Target, a thioredoxin-related protein from Bacillaceae: MRKKLLGSCLFLLFLLISACSNNEDVITKAVEELDYDVLVPSYIPAEFELEEVVFEGDLVLLSYTNADNSAYIEITQRQYASSLNTEKLLEFTETGDDPYEVIPHLSYLMVNNYVGEYKVNDNSDNISFQFIPASAEIDWHPFYWVNSVGIDEEEFQKVIKSLE

Starting binder, a 90-residue minibinder: MEEDYVEFLEDLFGFNEEEAKVAYEFLEENDELYKIFEKFLKEIQEIDDESEAKKRIRKIFRRMYRSDTGDLMSEFIYEVRERLLEINAQ

Structure prediction before any mutation:
């Protein structure tokens, strides 16, 4: 009886470990196979869990959600398809000239070795940072997009500063 | 019709209202883009529960970026931003 119970407990523990590691295996494979720096946050607010990882072609997408799916943090990464004006962003790193300076809710921002468009939308509780390496070449760079609903700016800043 | 697309774009890409309205003007100018968003908007309109609809919008986002549509979406967002700069530079 006790040996069978111990075997069942070990089996259940193995299943839990396997389920938790599937997303990490996908991330590890993406880091190993892709030519750009795949970013993974080391900080996520405690109420969030990693719901899904997509690795397909050059796309890596990390999706974190809270228990009732009312909030999310989504990190999208690709090698070639950028929504940003790379020339203007790289110029900003040298001059500090922000073309959005007169547009509320939008700004250029440098975080770590990255430069991008930072947006806070109070009406929809949305915060977004779309960015590239500050060392990017105009024709060849990764593109990253951290998008959130339901977290405040302080928490969002911790997430993006924790990306490695 | 316009209001539905604006709300969809706000939820899909995190656009504010001004961005979403500019984006809708691009859709009116491009039949291929319009048909793509029309198909996805119809999918969302069939869902009564707001929470389920928002979860489906996240799934739609992933489907777009897993396909050739992802490149088209990146260009679309870029053009919306450039148009926004033009409008606010006046």
């Amino acid at each position: 009886m006790r040996k069978k119970l111990l075997g069942s407990c070990l089996f259940l523990l193995f299943l839990l470990i396997s389920a938790c590691s599937n997303n990490e295996d996908v991330i590890t494979k993406a880091v190993e196979e892709l030519d750009y720096d795949v970013l993974v946050p080391s900080y996520i607010p405690a109420e969030f869990e990693l719901e899904e990882v997509v690795f397909e072609g050059d796309l890596v997408l990390l999706s974190y959600t809270n228990a009732d799916n009312s909030a999310y943090i989504e990190i999208t990464q690709r090698q070639y398809a950028s929504s940003l004006n790379t020339e203007k962003l790289l110029e900003f790193t040298e001059t500090g000239d922000d073309p959005y300076e007169v547009i509320p809710h939008l700004s250029y921002l440098m975080v770590n070795n990255y430069v991008g468009e930072y947006k806070v939308n109070d009406n929809s509780d949305n915060i977004s940072f779309q960015f590239i390496p500050a060392s990017a070449e105009i024709d060849w760079h990764p593109f990253y997009w951290v998008n959130s609903v339901g977290i405040d700016e302080e928490e969002f800043q911790k997430v993006i500063k924790s990306l490695e | 019709m316009e209001e539905d697309y604006v709300e969809f774009l706000e939820d899909l890409f995190g656009f504010n209202e001004e961005e979403a309205k500019v984006a809708y003007e691009f859709l009116e100018e491009n039949d291929e883009l319009y048909k793509i968003f029309e198909k996805f908007l119809k999918e969302i309109q069939e869902i009564d529960d707001e929470s389920e609809a928002k979860k489906r919008i996240r799934k739609i986002f992933r489907r777009m970026y897993r396909s050739d549509t992802g490149d088209l979406m990146s260009e679309f967002i870029y053009e919306v931003r450039e148009r926004l700069l033009e409008i606010n530079a006046q």

The site was a face of the target's β-strands and the neighbouring loops. Binder helix 4 lay across the strands, near target E51, E52, L61 and E74. Helix 5 ran from target R78 and W145 along the loop at S82 to N85 and on toward Y100 and I103. All structures and binding effects described here were computed, and none was measured. Swaps always refer to the binder, and each variant was built on the working design, the best one up to that point.

## Variant 1

With F61S, D71L, Y78T and L85Q swapped in, the design was predicted to be a much weaker binder. It could not be placed reliably on the target, so only the old contacts are informative. Binder F61 had rested against target L61, E74 and W145, binder Y78 against target S83, L84 and N85, and binder L85 against target P99 and Y100. Polar replacements probably cover these surfaces poorly, and D71L also removed the charge that paired with target R78.

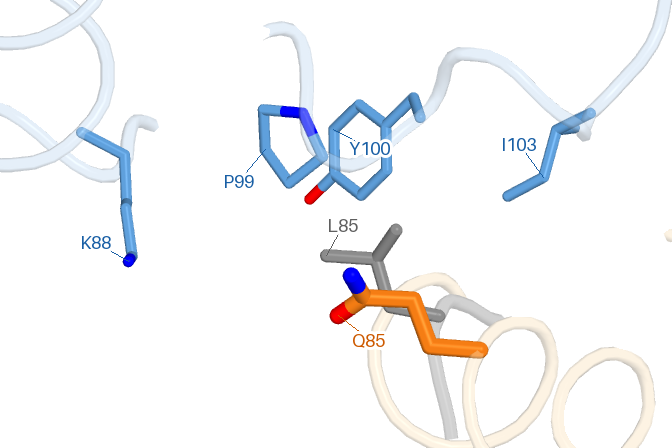
L85Q near target P99, Y100 and I103, with the old side chain gray, the new one orange and target residues blue. These views use one predicted model apiece and draw its polar contacts as dashes; a bond that most other predictions lack is treated as absent in the text.

## Variant 2

After F61L, R62H, L84E and L85F, the modelled binder held the target more loosely than the working design. Binder R62 had formed salt bridges with target E51, E52 and E74. Histidine, shorter and mostly neutral, replaced these with a hydrogen bond to target E74. Leucine at binder position 61 touched only target W145. These losses apparently outweighed the closer contact of binder E84 with target I103 and the reach of binder F85 to target V102.

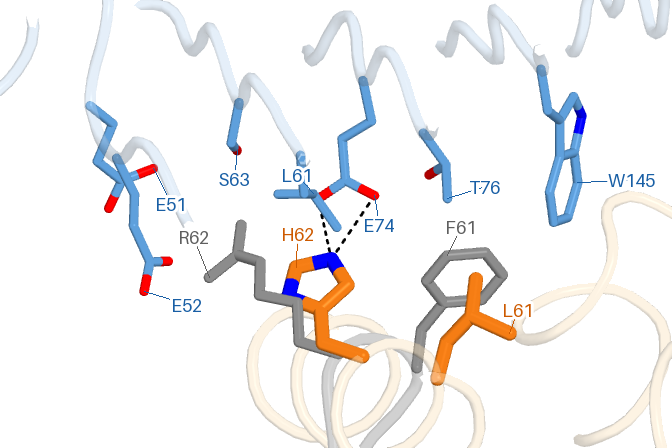
R62H and F61L with target E51, E52, L61, E74 and W145.

## Variant 3

For F13H, G14A, F15I and R62M, predicted binding was far lower. No dependable complex emerged. Methionine could not supply the charge that binder R62 had offered the target's glutamates, a likely contributor. However, the other swaps altered a segment where binder F13 met target W145 and the backbone of binder G14 bonded to target K119.

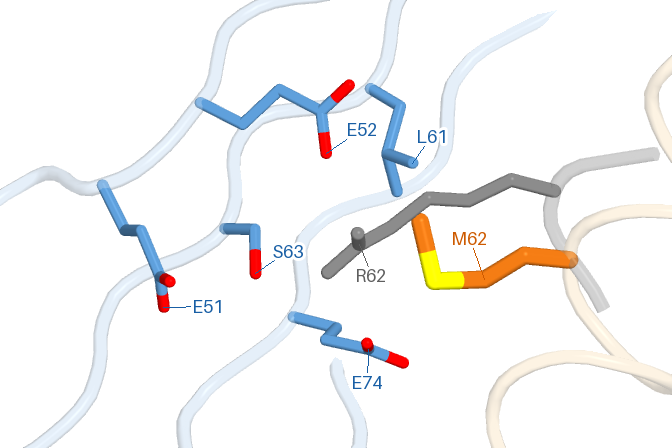
R62M beside target E51, E52, S63 and E74.

## Variant 4

In silico, S51H with L85V lowered affinity. The histidine reached target N69, whereas serine had only grazed target D68. The shorter valine kept target Y100 but lost P99. Elsewhere, binder K55 left target N69 and binder R62 lost its salt bridge to target E51, so the cost may have been spread along the interface.

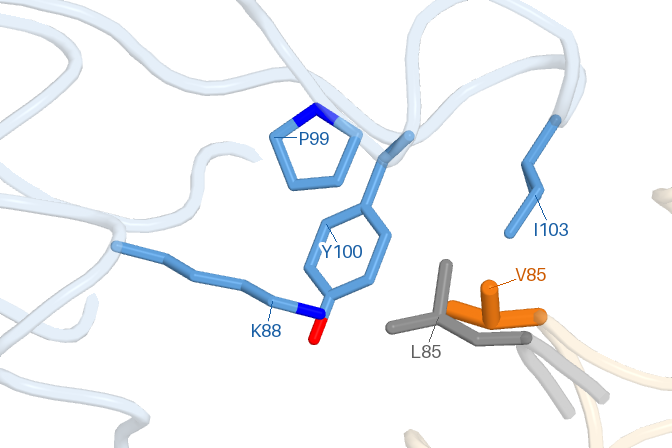
L85V next to target P99, Y100 and I103.

## Variant 5

Swapping in G70V and R81K gave a weaker predicted binder. Valine added a side chain against target R78, which glycine had scarcely reached. Lysine preserved the old arginine's salt bridge to target E117 and gained a hydrogen bond to target Q130. Binder F61 slipped off target L61, but the mostly favourable contacts do not readily explain the decline.

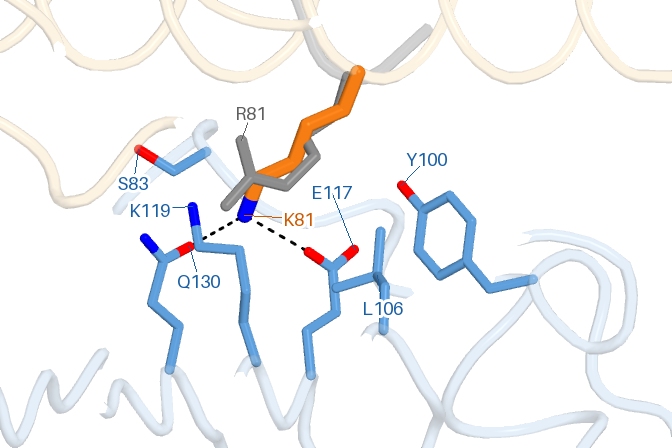
R81K among target E117, K119 and Q130.

## Variant 6

After S74Y and L85V, the binder was expected to hold the target far more loosely. Binder S74 had touched target S82 and made a backbone hydrogen bond to S83. Tyrosine lacked that bond but spread over target R78, A81, S82, S83 and F143. Meanwhile, valine again lost target P99, binder F13 left target W145, and binder F61 left target L61 and E74. Both variants containing L85V had now fared poorly, suggesting that valine was too short here.

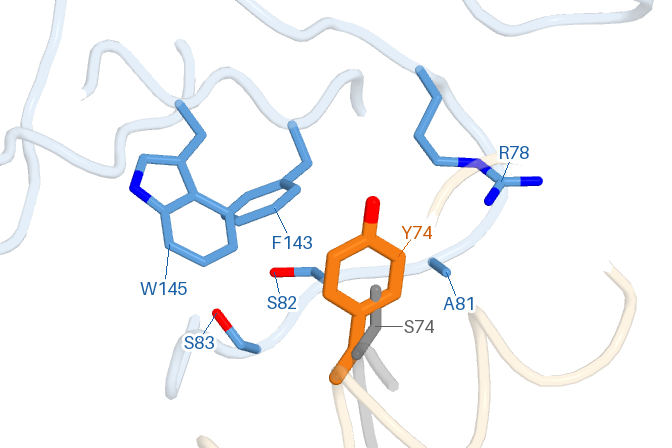
S74Y with target R78, A81, S82, S83, F143 and W145.

## Variant 7

For F13L, S74Y, R81K and N88Y, computed binding was about steady. Binder Y74 covered the same pocket as before and also reached target W145. Binder Y88 lay along target V102, I103 and P104, where asparagine had met only I103, and binder K81 retained the salt bridge to target E117. These gains may have been offset because binder L13 only brushed target W145 and binder F61 lost target L61 and E74.

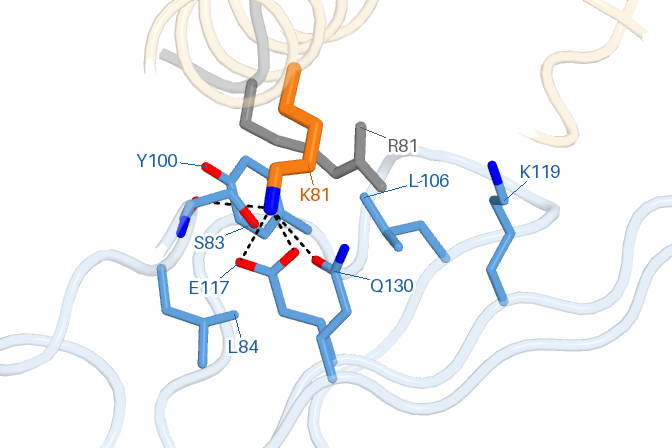
R81K with target S83, E117, K119 and Q130.

## Variant 8

In silico, F15L, Y65D, L84A and L85F sharply reduced affinity. The binder found no well-defined position. Y65D put a charge where a ring had contacted target L59, on a sheet that was already acidic, which may have been costly. Binder F15 and L84 had made only marginal target contacts, though they may have supported the binder's own fold. The share of L85F could not be separated.

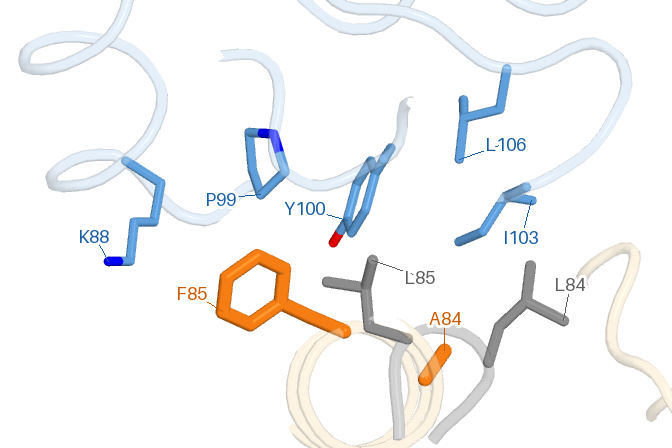
L85F and L84A near target P99, Y100, I103 and L106.

## Variant 9

With F15L and Y78D swapped in, the design was predicted to be a far weaker binder. Again no trustworthy arrangement was found. Aspartate is short and costly to bury, and probably could not replace the ring of binder Y78 against target S83, L84 and N85. F15L was also present in variant 8, however, and remained a possible cause.

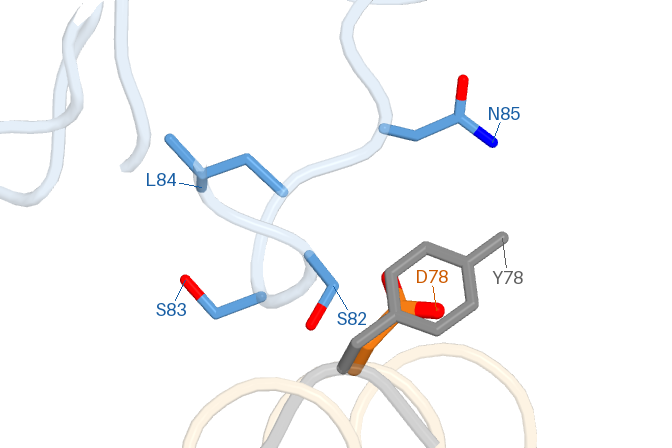
Y78D against the target loop from S82 to N85.

## Variant 10

After S51H, Y65Q, S74Y and N88Y, the modelled binder held the target more tightly. All four swaps were carried forward into the new working design. Binder H51 hydrogen-bonded to the backbone of target D68 and touched N69 and S70. Binder Q65 kept the old tyrosine's contact with target L59 and added a backbone hydrogen bond to target R78. Binder Y74 filled the pocket between target R78, the A81 to S83 loop, F143 and W145, while binder Y88 covered target V102 to P104.

Broad rings suit such partly polar, partly hydrophobic surfaces, and the added coverage apparently outweighed losses that included the salt bridge from binder D71 to target R78. No single swap could be credited, since both tyrosines had appeared in variant 7 without a net gain.

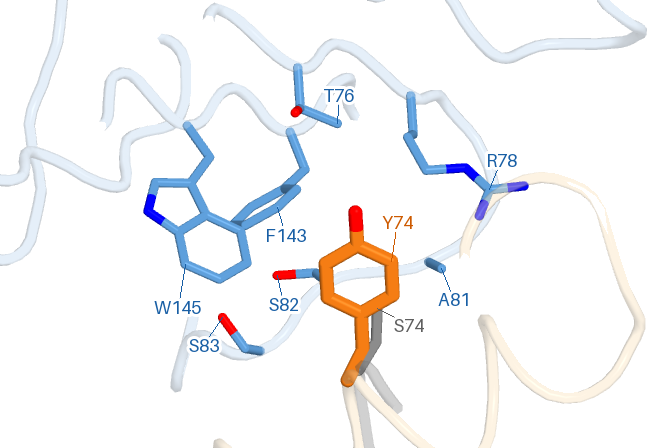
S74Y surrounded by target R78, A81, S82, S83, F143 and W145.

## Variant 11

For G14L, R58N, R66F and L85Y, predicted binding stayed roughly level with the new working design. Binder L14 added contacts with target N126 and V149, and binder Y85 extended to target V102. Binder F66 gave up a salt bridge to target E56 but reached L59. Asparagine was too short to keep the bonds that binder R58 had made to target Y72 and E74. Added packing may have balanced the lost polar interactions.

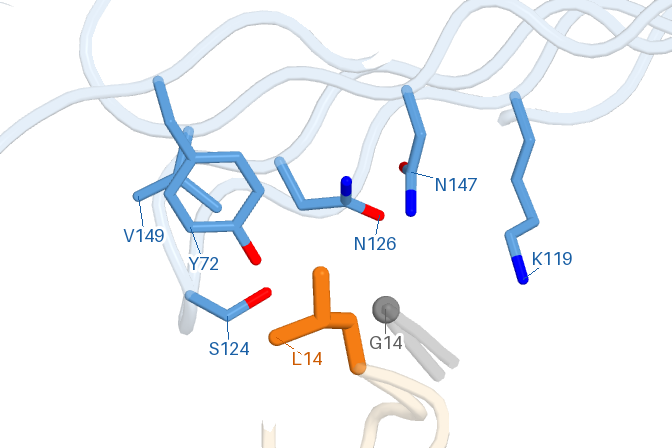
G14L near target K119, N126 and V149.

## Variant 12

In silico, E10M, E46K, H51E and K55I left affinity essentially unchanged. Binder positions 10 and 46 had no lasting target contact before or after, and isoleucine touched target N69 as lysine had. Glutamate at binder position 51 lost the histidine's contacts with target D68, N69 and S70, suggesting that this edge of the site contributed little.

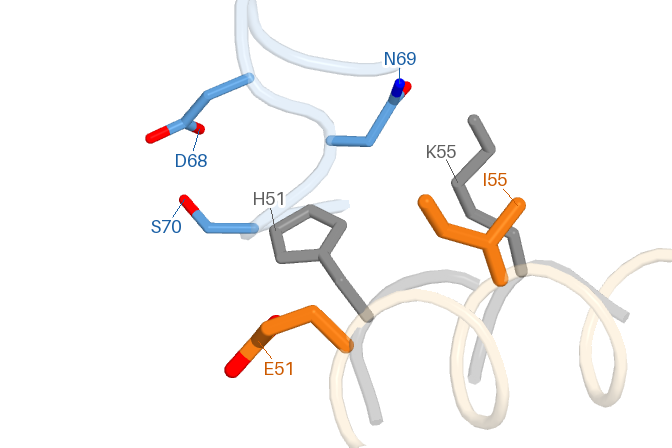
H51E and K55I beside target D68, N69 and S70.

## Variant 13

Swapping in D11Y and Y74K produced a much weaker predicted binder. Binder Y11 picked up target S124, where aspartate had only skimmed target Y72. Binder K74 still touched target A81 to S83 and F143, but lost W145 and set a positive charge close to target R78. Repulsion and the missing ring were the likeliest causes, although Y74K was not tested alone.

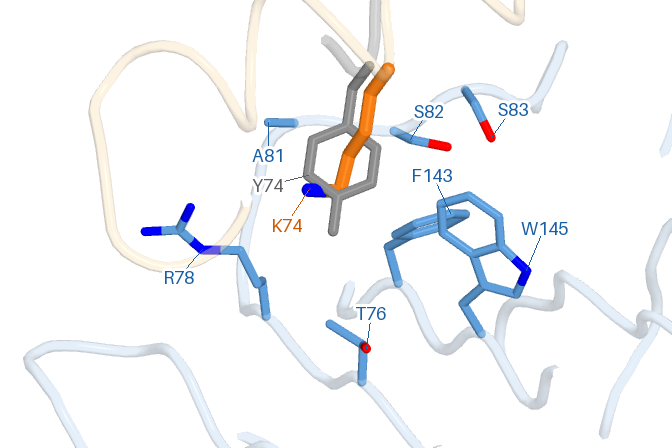
Y74K with target R78, S83, F143 and W145.

## Variant 14

After R66A and R81K, the binder was expected to hold the target about as tightly as the working design. Alanine gave up the contact with target V54 and the salt bridge to target E56, while lysine still paired with target E117 and touched Y100. Binder Q65 gained a hydrogen bond to target T76. As in variant 11, the salt bridge at binder position 66 appeared dispensable.

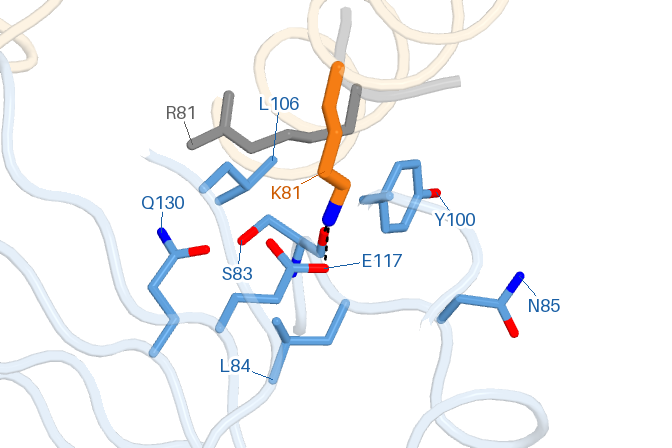
R81K among target S83, Y100 and E117.

## Variant 15

For Y78H and Y88M, computed binding was lower. Histidine gained a hydrogen bond to the backbone of target S83 but lost the tyrosine's contact with target L84. Methionine kept target I103 but lost V102 and P104. Both swaps reduced coverage, and the new bond apparently did not compensate.

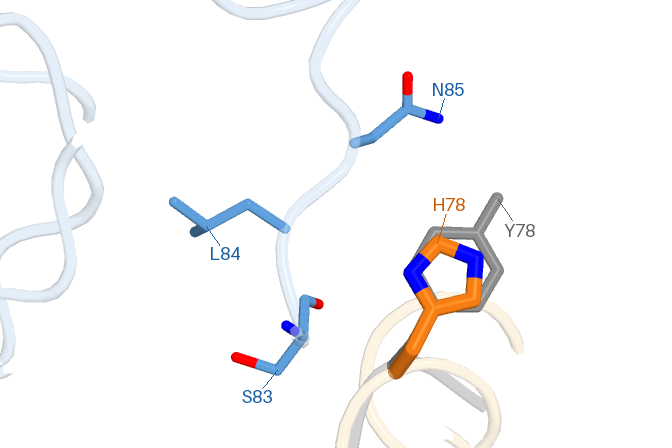
Y78H against target S83, L84 and N85.

## Variant 16

In silico, F13Q, E19L, R58H and F61Y greatly lowered affinity. The complex was too uncertain to assign new contacts. Binder F13 had been marginal by this stage, but binder E19 had paired with target K119, and leucine could not. Histidine probably fell short of the bonds from binder R58 to target Y72 and E74, though variant 11 had tolerated their loss. F61Y may have buried a hydroxyl near target W145.

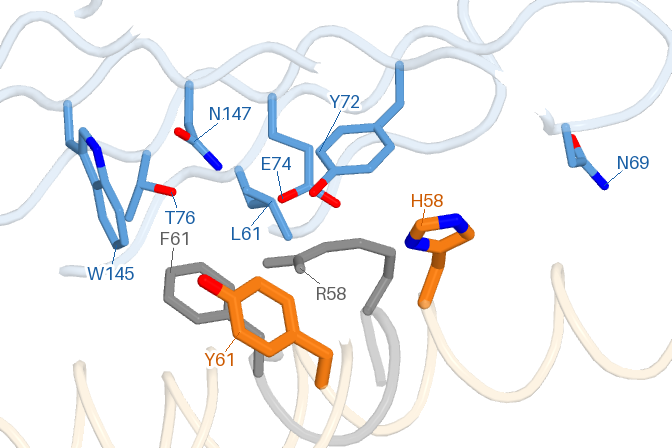
R58H and F61Y with target L61, Y72, E74 and W145.

## Variant 17

With R66A and G70V swapped in, the design was predicted to be a stronger binder, and both swaps were kept. Alanine again released target V54 and E56, while valine settled against target R78, whose long side chain offers a nonpolar flank. Binder F61 regained target E74 and binder Q65 reached target T76, as in variant 14. That variant shared R66A and was neutral, which points toward G70V, but it also carried R81K. G70V had itself accompanied a decline in variant 5, so any benefit may depend on the surrounding residues.

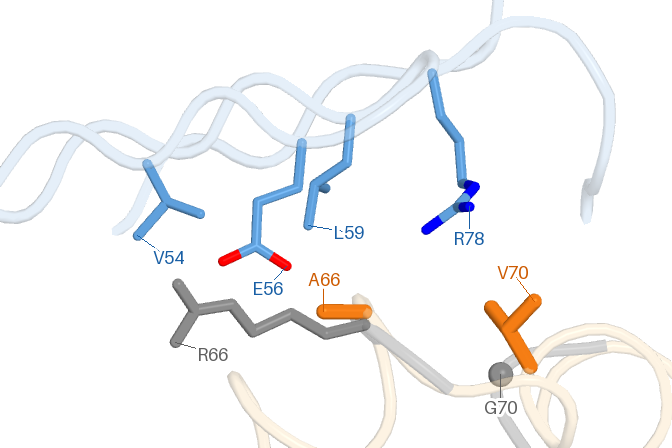
R66A and G70V with target V54, E56, L59 and R78.

## Final design

Variant 17 was the best overall, with a confidently modelled interface and far better predicted binding than the start. It carried S51H, Y65Q, R66A, G70V, S74Y and N88Y.

Final sequence: MEEDYVEFLEDLFGFNEEEAKVAYEFLEENDELYKIFEKFLKEIQEIDDEHEAKKRIRKIFRRMQASDTVDLMYEFIYEVRERLLEIYAQ

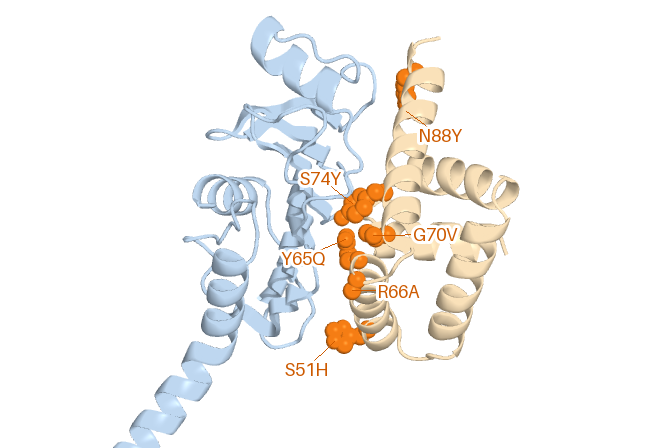
The whole final complex, with the target pale blue, the binder pale orange and side chains changed from the start as orange spheres.

## What the predictions favour

On helix 4, the predictions favoured arginine at binder position 62, facing target E51, E52 and E74, and phenylalanine at binder position 61, against target L61 and W145. Neutral glutamine suited binder position 65, near target L59, T76 and R78.

On helix 5, they favoured broad coverage: tyrosine at binder position 74 between target R78, F143 and W145, at binder position 78 along target S83 to N85, and at binder position 88 over target V102 to P104. The best design also placed binder V70 against target R78, binder R81 opposite target E117 and binder L85 against target Y100. Binder positions 10, 46, 51, 55 and 66 appeared more tolerant.

The changes to avoid were loss of the charge at binder position 62, a positive charge at 74, aspartate at 65 or 78, replacement of the phenylalanine at 61, smaller residues at 78, and valine at 85. Because swaps were always tested in combination, each of these preferences is an inference.